# Sequence changes in a nanobody against a Micrococcaceae protein

The target was a DNA primase/nucleoside triphosphatase C-terminal domain-containing protein from Micrococcaceae.

Target sequence: MPANHFEEFLAEAVVPDREPGLGLGRDELYGLYTSWCLIHKAQLQSPDALWDALAEHGINPDSNNLSMTGPAAADYIVASAPPLV

Starting nanobody, numbered sequentially along the chain: EVQLVESGGGVVQPGRSLRLSCAASGFTVSNYDMHWVRQAPGKGLEWIGNINRRGTTDYNPSLKSLVTISRDDSTNTLYLQMNSLRAEDTAIYYCARAGGRSGMSDEDSGVYWGKGTLVTVSS

Here is the predicted structure of the unmutated complex.
């Protein structure tokens, strides 16, 4: 798969909200991207590659209006679960 | 301190509807992405859906026709409406809070989970 899968990730895993500054942080964005890659069997790229791709789409990982959605969001949340004994 | 307390579970007959509540304290639900997840006996966790800060919902496609997520900002409470309940909907249902940004307090970061509420669908 080409290294330029970031546009596809953004189209499928995030949606814009209306309130800038209440978006996803760096750890959430990379975690979500990691989940997206696992689902699509895509080669995981470095965090720096993700940040560069976000910048190309006008997205600041420290100040954005994104919310998570779709199967990647589902995997990310499920993977965050504490030990449920 | 951040707490999520689910309620409204219990024994319900197949074909009936049930609304679960997730009472939140220590934060305002409309400022976060809120999620519902369930775990059936002997099964893994299954994501049900979420409601974002604007109030837009997204659902697991296999459950989309059966569930509705909503919230009431005046009571700081998240809801899961489930319709046409079936035996396979028997599960512990959890709410979870996601969101937060770099530089926010520890209570604003990470995913926080409730304790769960048991729903048993049985005649």
């Amino acid at each position: 798969m080409p290294a330029n899968h970031f546009e596809e990730f953004l189209a499928e895993a995030v949606v814009p909200d209306r309130e800038p500054g209440l978006g996803l942080g760096r750890d959430e964005l990379y975690g979500l991207y990691t989940s997206w890659c696992l689902i699509h069997k895509a080669q995981l790229q470095s965090p720096d590659a993700l940040w560069d791709a976000l910048a190309e789409h006008g997205i600041n990982p420290d100040s954005n209006n994104l919310s998570m959605t779709g199967p990647a969001a589902a995997d990310y949340i499920v993977a965050s679960a504490p030990p449920l004994v | 301190e951040v707490q999520l307390v689910e309620s409204g579970g219990g024994v319900v007959q197949p074909g009936r509807s049930l609304r679960l509540s997730c009472a939140a304290s220590g934060f305002t639900v409309s400022n976060y992405d809120m999620h519902w997840v369930r775990q059936a006996p002997g099964k893994g966790l299954e994501w049900i859906g979420n409601i974002n800060r604007r109030g837009t919902t997204d659902y697991n496609p296999s459950l989309k026709s059966l569930v509705t997520i909503s919230r009431d900002d005046s009571t700081n409470t998240l809801y899961l409406q489930m319709n046409s309940l079936r035996a396979e909907d028997t599960a512990i249902y959890y709410c979870a809070r996601a969101g937060g940004r770099s530089g926010m307090s520890d209570e604003d970061s990470g995913v926080y989970w409730g304790k769960g509420t048991l729903v048993t669908v049985s005649s």

All structures were computer models, and the effects on binding were predicted from them rather than measured.

## 1. D58I and R101F

The binder changes D58I and R101F were predicted to be tolerated, with no clear gain. In CDR2, isoleucine could not keep the hydrogen bonds from D58 to target T69 and the G70 backbone. In CDR3, F101 lay against target L22, as arginine had, but lost G21. The starting design remained the parent sequence.

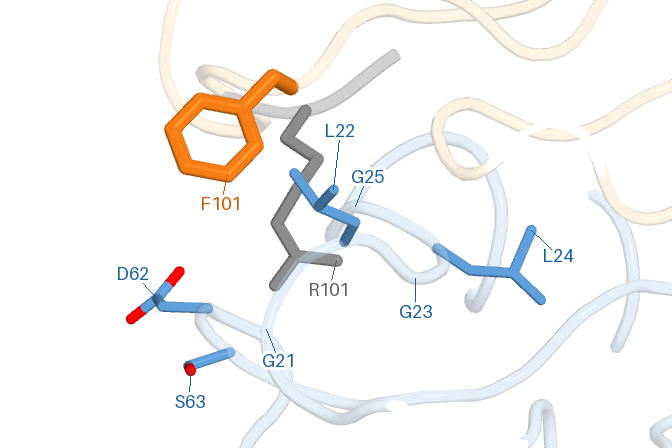
R101F near target G21 and L22, with the old side chain gray, the new one orange and target residues blue. Each close-up shows one of several predicted models, with close polar atoms joined by dashes; the description keeps to bonds found in a majority of the models.

## 2. D33T and S109G

Together, D33T and S109G were predicted to be advantageous. In CDR1, D33 had hydrogen-bonded to target S67, whereas T33 bonded to target E28 through both side chain and backbone. Position 109, previously without a stable contact, gained a backbone hydrogen bond to target Y76.

The binder resettled, bringing its W47 against target G70 and A73 and its N52 into a hydrogen bond with target D17, which lost a salt bridge to binder R53. Removing a negative charge near target E28 may have helped, although neither change was tested alone. Both entered the parent sequence.

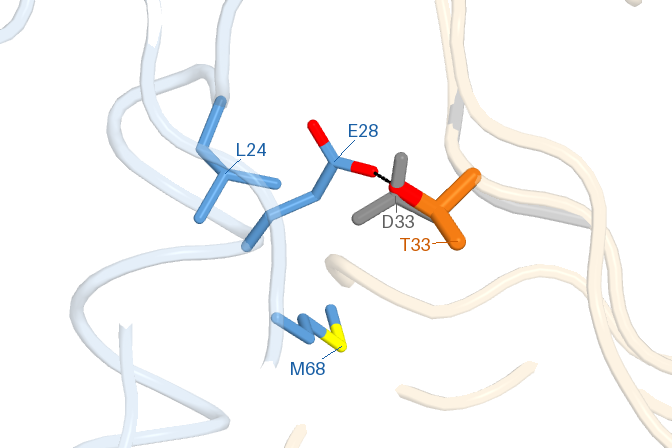
D33T near target E28 and M68, with the old binder overlaid on the new pose.

## 3. R54H and R101N

R54H with R101N was predicted to be strongly damaging. In CDR2, R54 had formed salt bridges with target D17 and E19 and hydrogen bonds to the nearby backbone. The shorter, mostly neutral histidine reached only D17, suggesting a poorer match to this acidic loop. N101 gained contacts with target L22 and D62, but the binder moved and its T33 lost target E28. Neither change was kept.

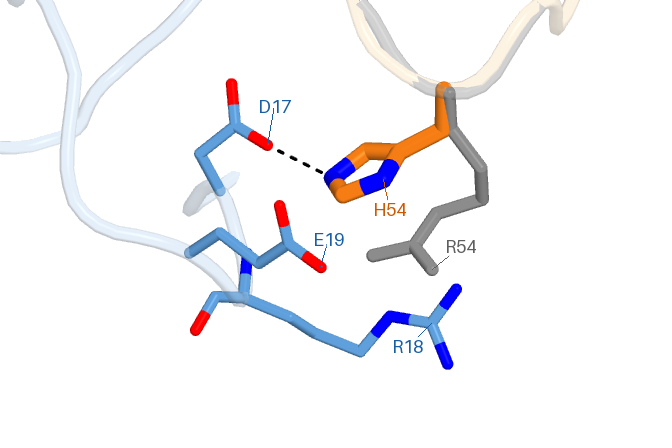
R54H beside target D17, R18 and E19, with the old binder overlaid on the new pose.

## 4. H35W and R53S

The pair H35W and R53S was predicted to be severely damaging and was discarded. In the parent sequence, H35 of CDR1 rested against target I77, and R53 of CDR2 against target L22. The variant could not be placed reliably on the target, so crowding by tryptophan remained only a possible explanation.

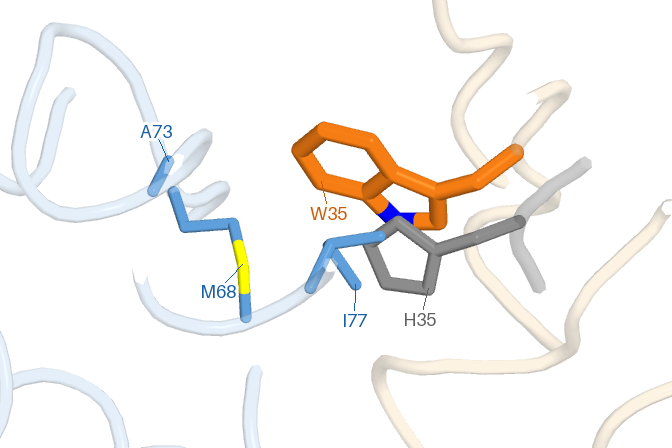
H35W with target M68, A73 and I77.

## 5. T33H and R54Y

Combining T33H with R54Y was predicted to be highly damaging. H33 touched target S67 instead of hydrogen-bonding to E28. Y54 still lay along target D17 and E19, but its neutral ring could form no salt bridges. Either loss of polar contacts could have contributed, and the parent sequence stood.

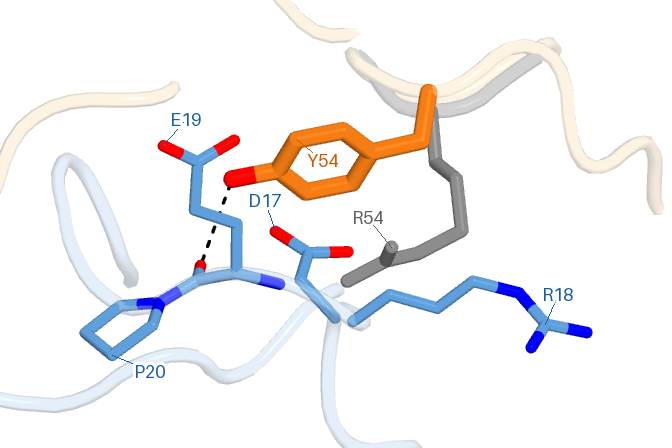
R54Y beside target D17 to P20, with the old binder overlaid on the new pose.

## 6. T33S and G109S

T33S and the reversion G109S were predicted to be damaging. Despite retaining a hydroxyl, S33 lost the bonds to target E28 and only grazed M68, while S109 lost the backbone bond to target Y76. Threonine's methyl group or glycine's backbone freedom may have supported the previous binding position. T33 and G109 were retained.

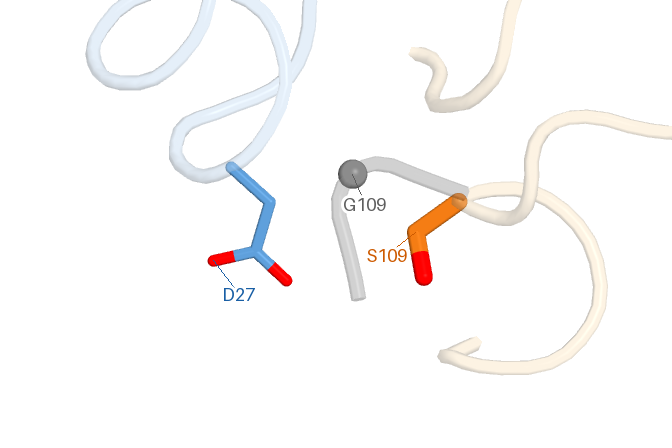
G109S near target D27, with the old binder overlaid on the new pose.

## 7. G100K and V111H

In CDR3, G100K and V111H were predicted to be strongly damaging. Lysine, like glycine, made only marginal contact with target D27. V111 had nestled against target Y76, I77 and S80, whereas histidine left Y76 and hydrogen-bonded to target S35 and the G31 backbone. The binder moved, and its N52 lost bonds to target D17 and S67. A larger, polar residue at 111 may have displaced more useful contacts than it added. The pair was dropped.

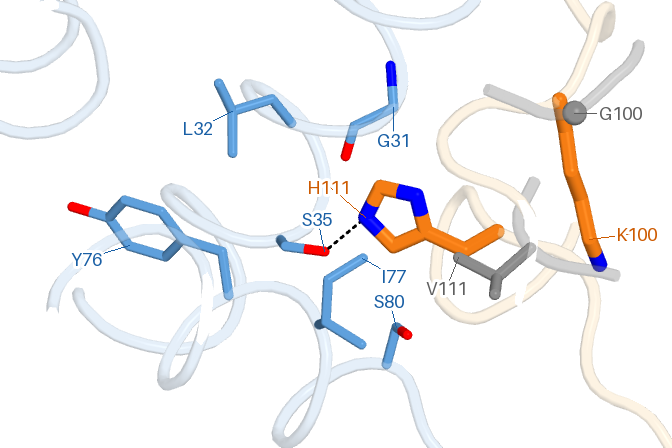
V111H and G100K, with target G31, S35, Y76, I77 and S80.

## 8. T33F and D106P

For T33F with D106P, the predicted effect was severely damaging, and no dependable complex emerged. Phenylalanine lacked the hydroxyl that T33 offered target E28. D106 had no stable target contact, although proline could have reshaped CDR3. The parent sequence was unchanged.

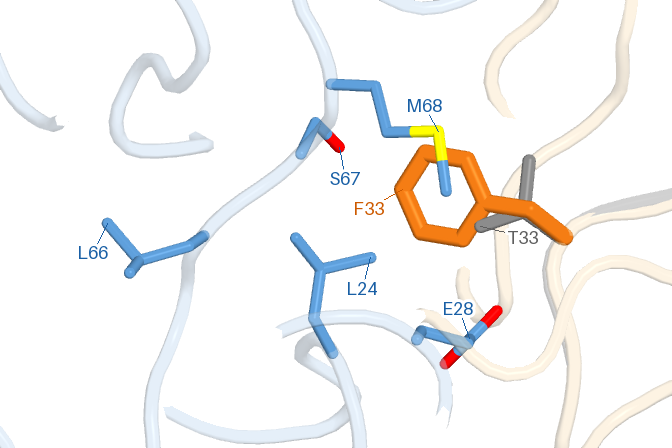
T33F near target E28, S67 and M68, with the variant overlaid on the earlier pose.

## 9. N50K and R54Y

The CDR2 changes N50K and R54Y were predicted to be damaging. N50 had only brushed target A73, and lysine gained a hydrogen bond to the target M68 backbone. Y54 bonded to the backbone of target R18 and E19 but again gave up the salt bridges, and binder T33 lost target E28. The gains, including a salt bridge from binder R53 to target D17, apparently did not compensate. Neither change was adopted.

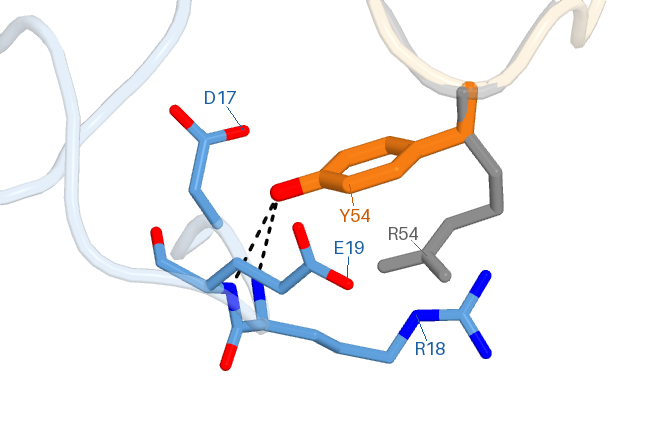
R54Y beside target D17, R18 and E19, with the old binder overlaid on the new pose.

## 10. H35F and V111W

H35F and V111W were predicted to be highly damaging and were set aside. Both enlarged side chains that had met target I77, so crowding against that helix was plausible. The modelled complex was too uncertain to confirm it.

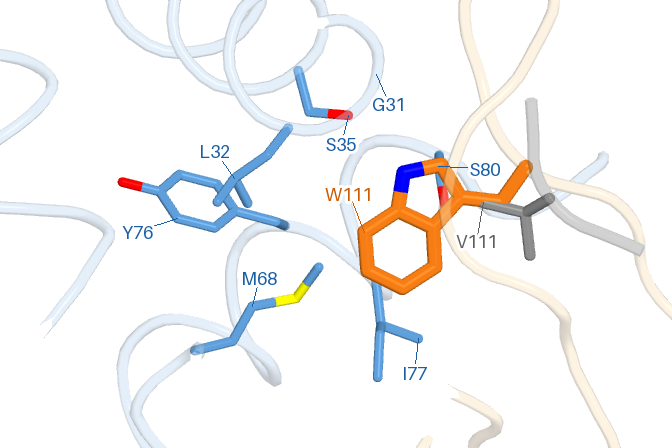
V111W among target G31, S35, Y76, I77 and S80.

## 11. G100R and E107D

G100R with E107D was predicted to be advantageous. Where glycine had scarcely reached target D27, R100 lay against it, forming a salt bridge and a hydrogen bond between backbones. D107, like the glutamate before it, made no lasting contact. As the binder adjusted, its A96 replaced V111 against target I77, and its G109 lost the bond to target Y76.

Charge pairing with target D27 was the likeliest source of the gain, though it was not isolated here. Lysine had formed no such pair in trial 7, where V111H was also present. Both changes joined the parent sequence.

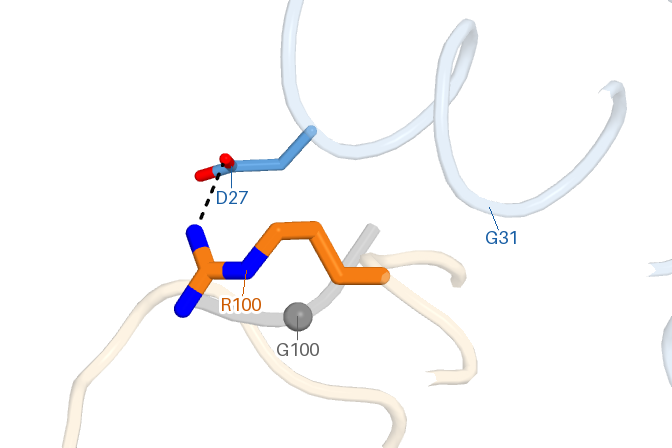
G100R with target D27 and G31.

## 12. R101Y and V111T

R101Y and V111T were predicted to be strongly damaging. R101 had by now settled against target S35 and A79, hydrogen-bonding to the A79 backbone, whereas tyrosine found no stable partner. T111, similar in size to valine but more polar, kept target S80 and lost Y76. Either loss may have mattered, and the pair was rejected.

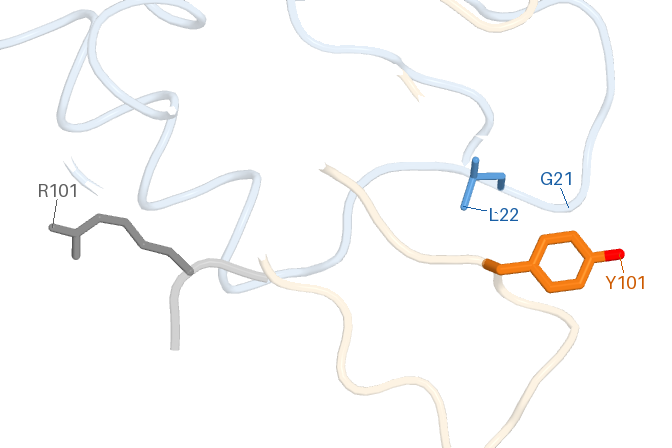
R101Y with target G21 and L22, with the old binder overlaid on the new pose.

## 13. R54M and G99N

Introducing R54M and G99N was predicted to be severely damaging, leaving no trustworthy binding position. Methionine could not reproduce arginine's salt bridge to target D17 or its bonds to the backbone of target E19, P20 and G21. A side chain at 99 might also have disturbed the bond from the binder's backbone to target Y76. The parent sequence was kept.

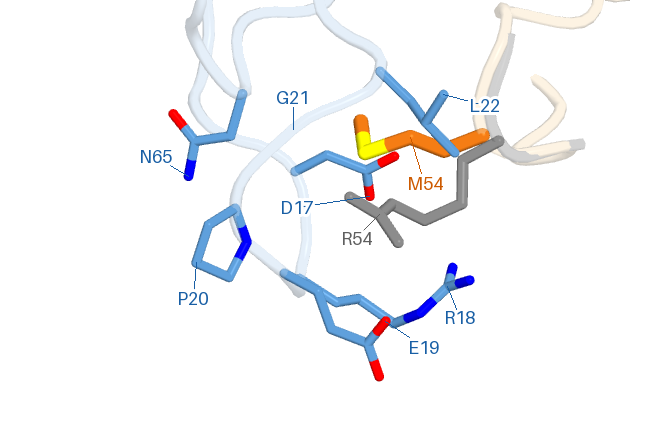
R54M beside target D17 to L22, with the variant overlaid on the earlier pose.

## 14. V29I and M104Y

V29I in CDR1 and M104Y in CDR3 were predicted to be advantageous. Neither position held a consistent target contact before or after, so direct contacts did not explain the gain. Both changes were carried into the parent sequence.

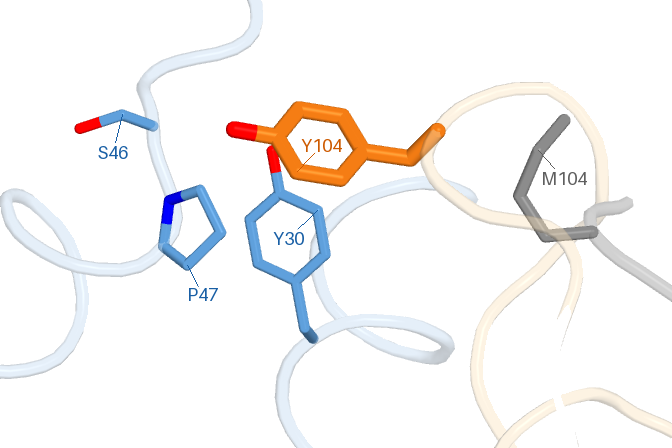
M104Y with target Y30, S46 and P47, with the old binder overlaid on the new pose.

## 15. T56G and R100G

T56G and the reversion R100G were predicted to be highly damaging. G56 lost the CDR2 hydrogen bond to target D17. G100 lost the salt bridge and backbone bond to target D27, along with contact with Y30. A new contact between binder Y104 and target W51 apparently could not offset the losses at these acidic sites. Neither change was retained.

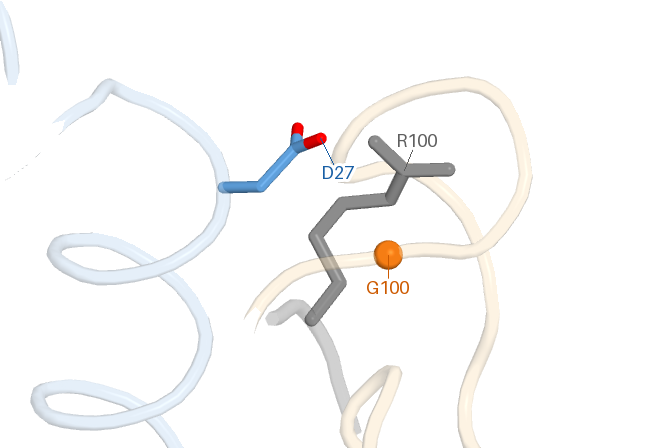
R100G near target D27, with the old binder overlaid on the new pose.

## 16. R100G and R101Y

Replacing adjacent arginines through R100G and R101Y was predicted to be strongly damaging. G100 kept the backbone bond to target D27 but not the salt bridge. R101 had spanned target G31, T34, S35, Y76 and A79, whereas tyrosine met only Y30. This suggested that one or both arginine side chains mattered beyond the backbone pairing, and both stayed.

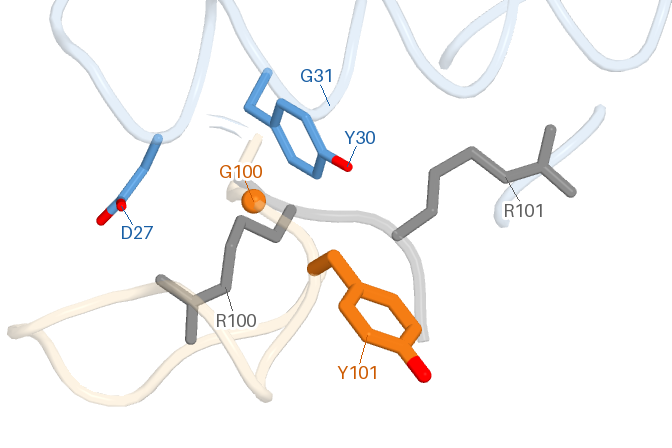
R101Y and R100G near target D27, Y30 and G31, with the old binder overlaid on the new pose.

## 17. Y32S and R100G

Y32S with R100G was predicted to be severely damaging and was not adopted. In CDR1, serine lost only a glancing contact with target E28. G100 left target D27 and paired with the L22 backbone, while binder W47 and A96 lost target I77. Every removal of R100 had fared poorly, which pointed to its importance, although another change always accompanied it.

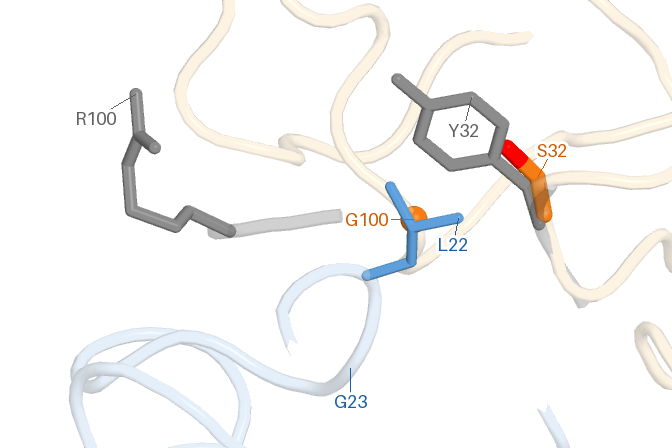
R100G and Y32S, with target L22 and G23 and the old binder overlaid on the new pose.

## Final design and target preferences

The best design came from trial 14 and carried V29I, D33T, G100R, M104Y, E107D and S109G. Together these were predicted to be strongly advantageous over the start, with a confidently modelled interface.

Final sequence: EVQLVESGGGVVQPGRSLRLSCAASGFTISNYTMHWVRQAPGKGLEWIGNINRRGTTDYNPSLKSLVTISRDDSTNTLYLQMNSLRAEDTAIYYCARAGRRSGYSDDDGGVYWGKGTLVTVSS

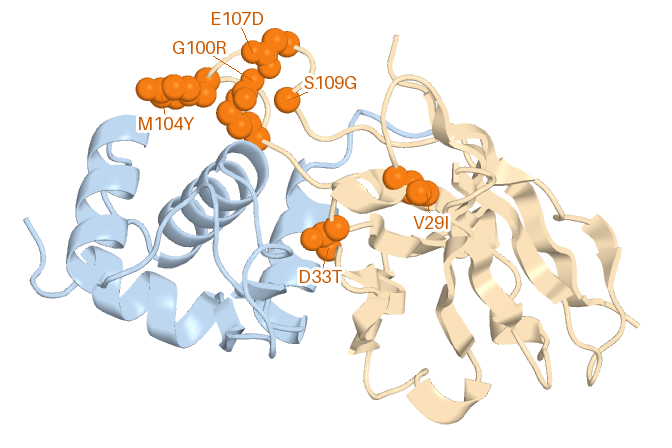
The final complex, with the target pale blue, the binder pale orange and side chains that differ from the start as orange spheres.

The predictions favored long, positively charged side chains at the target's acidic sites, with binder R54 at D17 and E19 and binder R100 at D27. Small, neutral hydrogen-bonding residues complemented them: binder T33 at target E28, and binder N52 and T56 at target D17. Binder R101 reached between the target helices bearing S35 and A79.

The largely hydrophobic target surface from A73 to L84 was covered by the binder's framework residues L45, W47, Y94 and W113, which were never varied, together with H35, A96 and V111.

With the caveat that all changes came in pairs, the predictions favored keeping arginine at binder positions 54, 100 and 101, threonine at 33, histidine at 35, a compact nonpolar residue at 111 and glycine at 99 and 109. They disfavored neutral replacements for those arginines once engaged, rings at 33, added bulk at 35, and larger or more polar side chains at 111.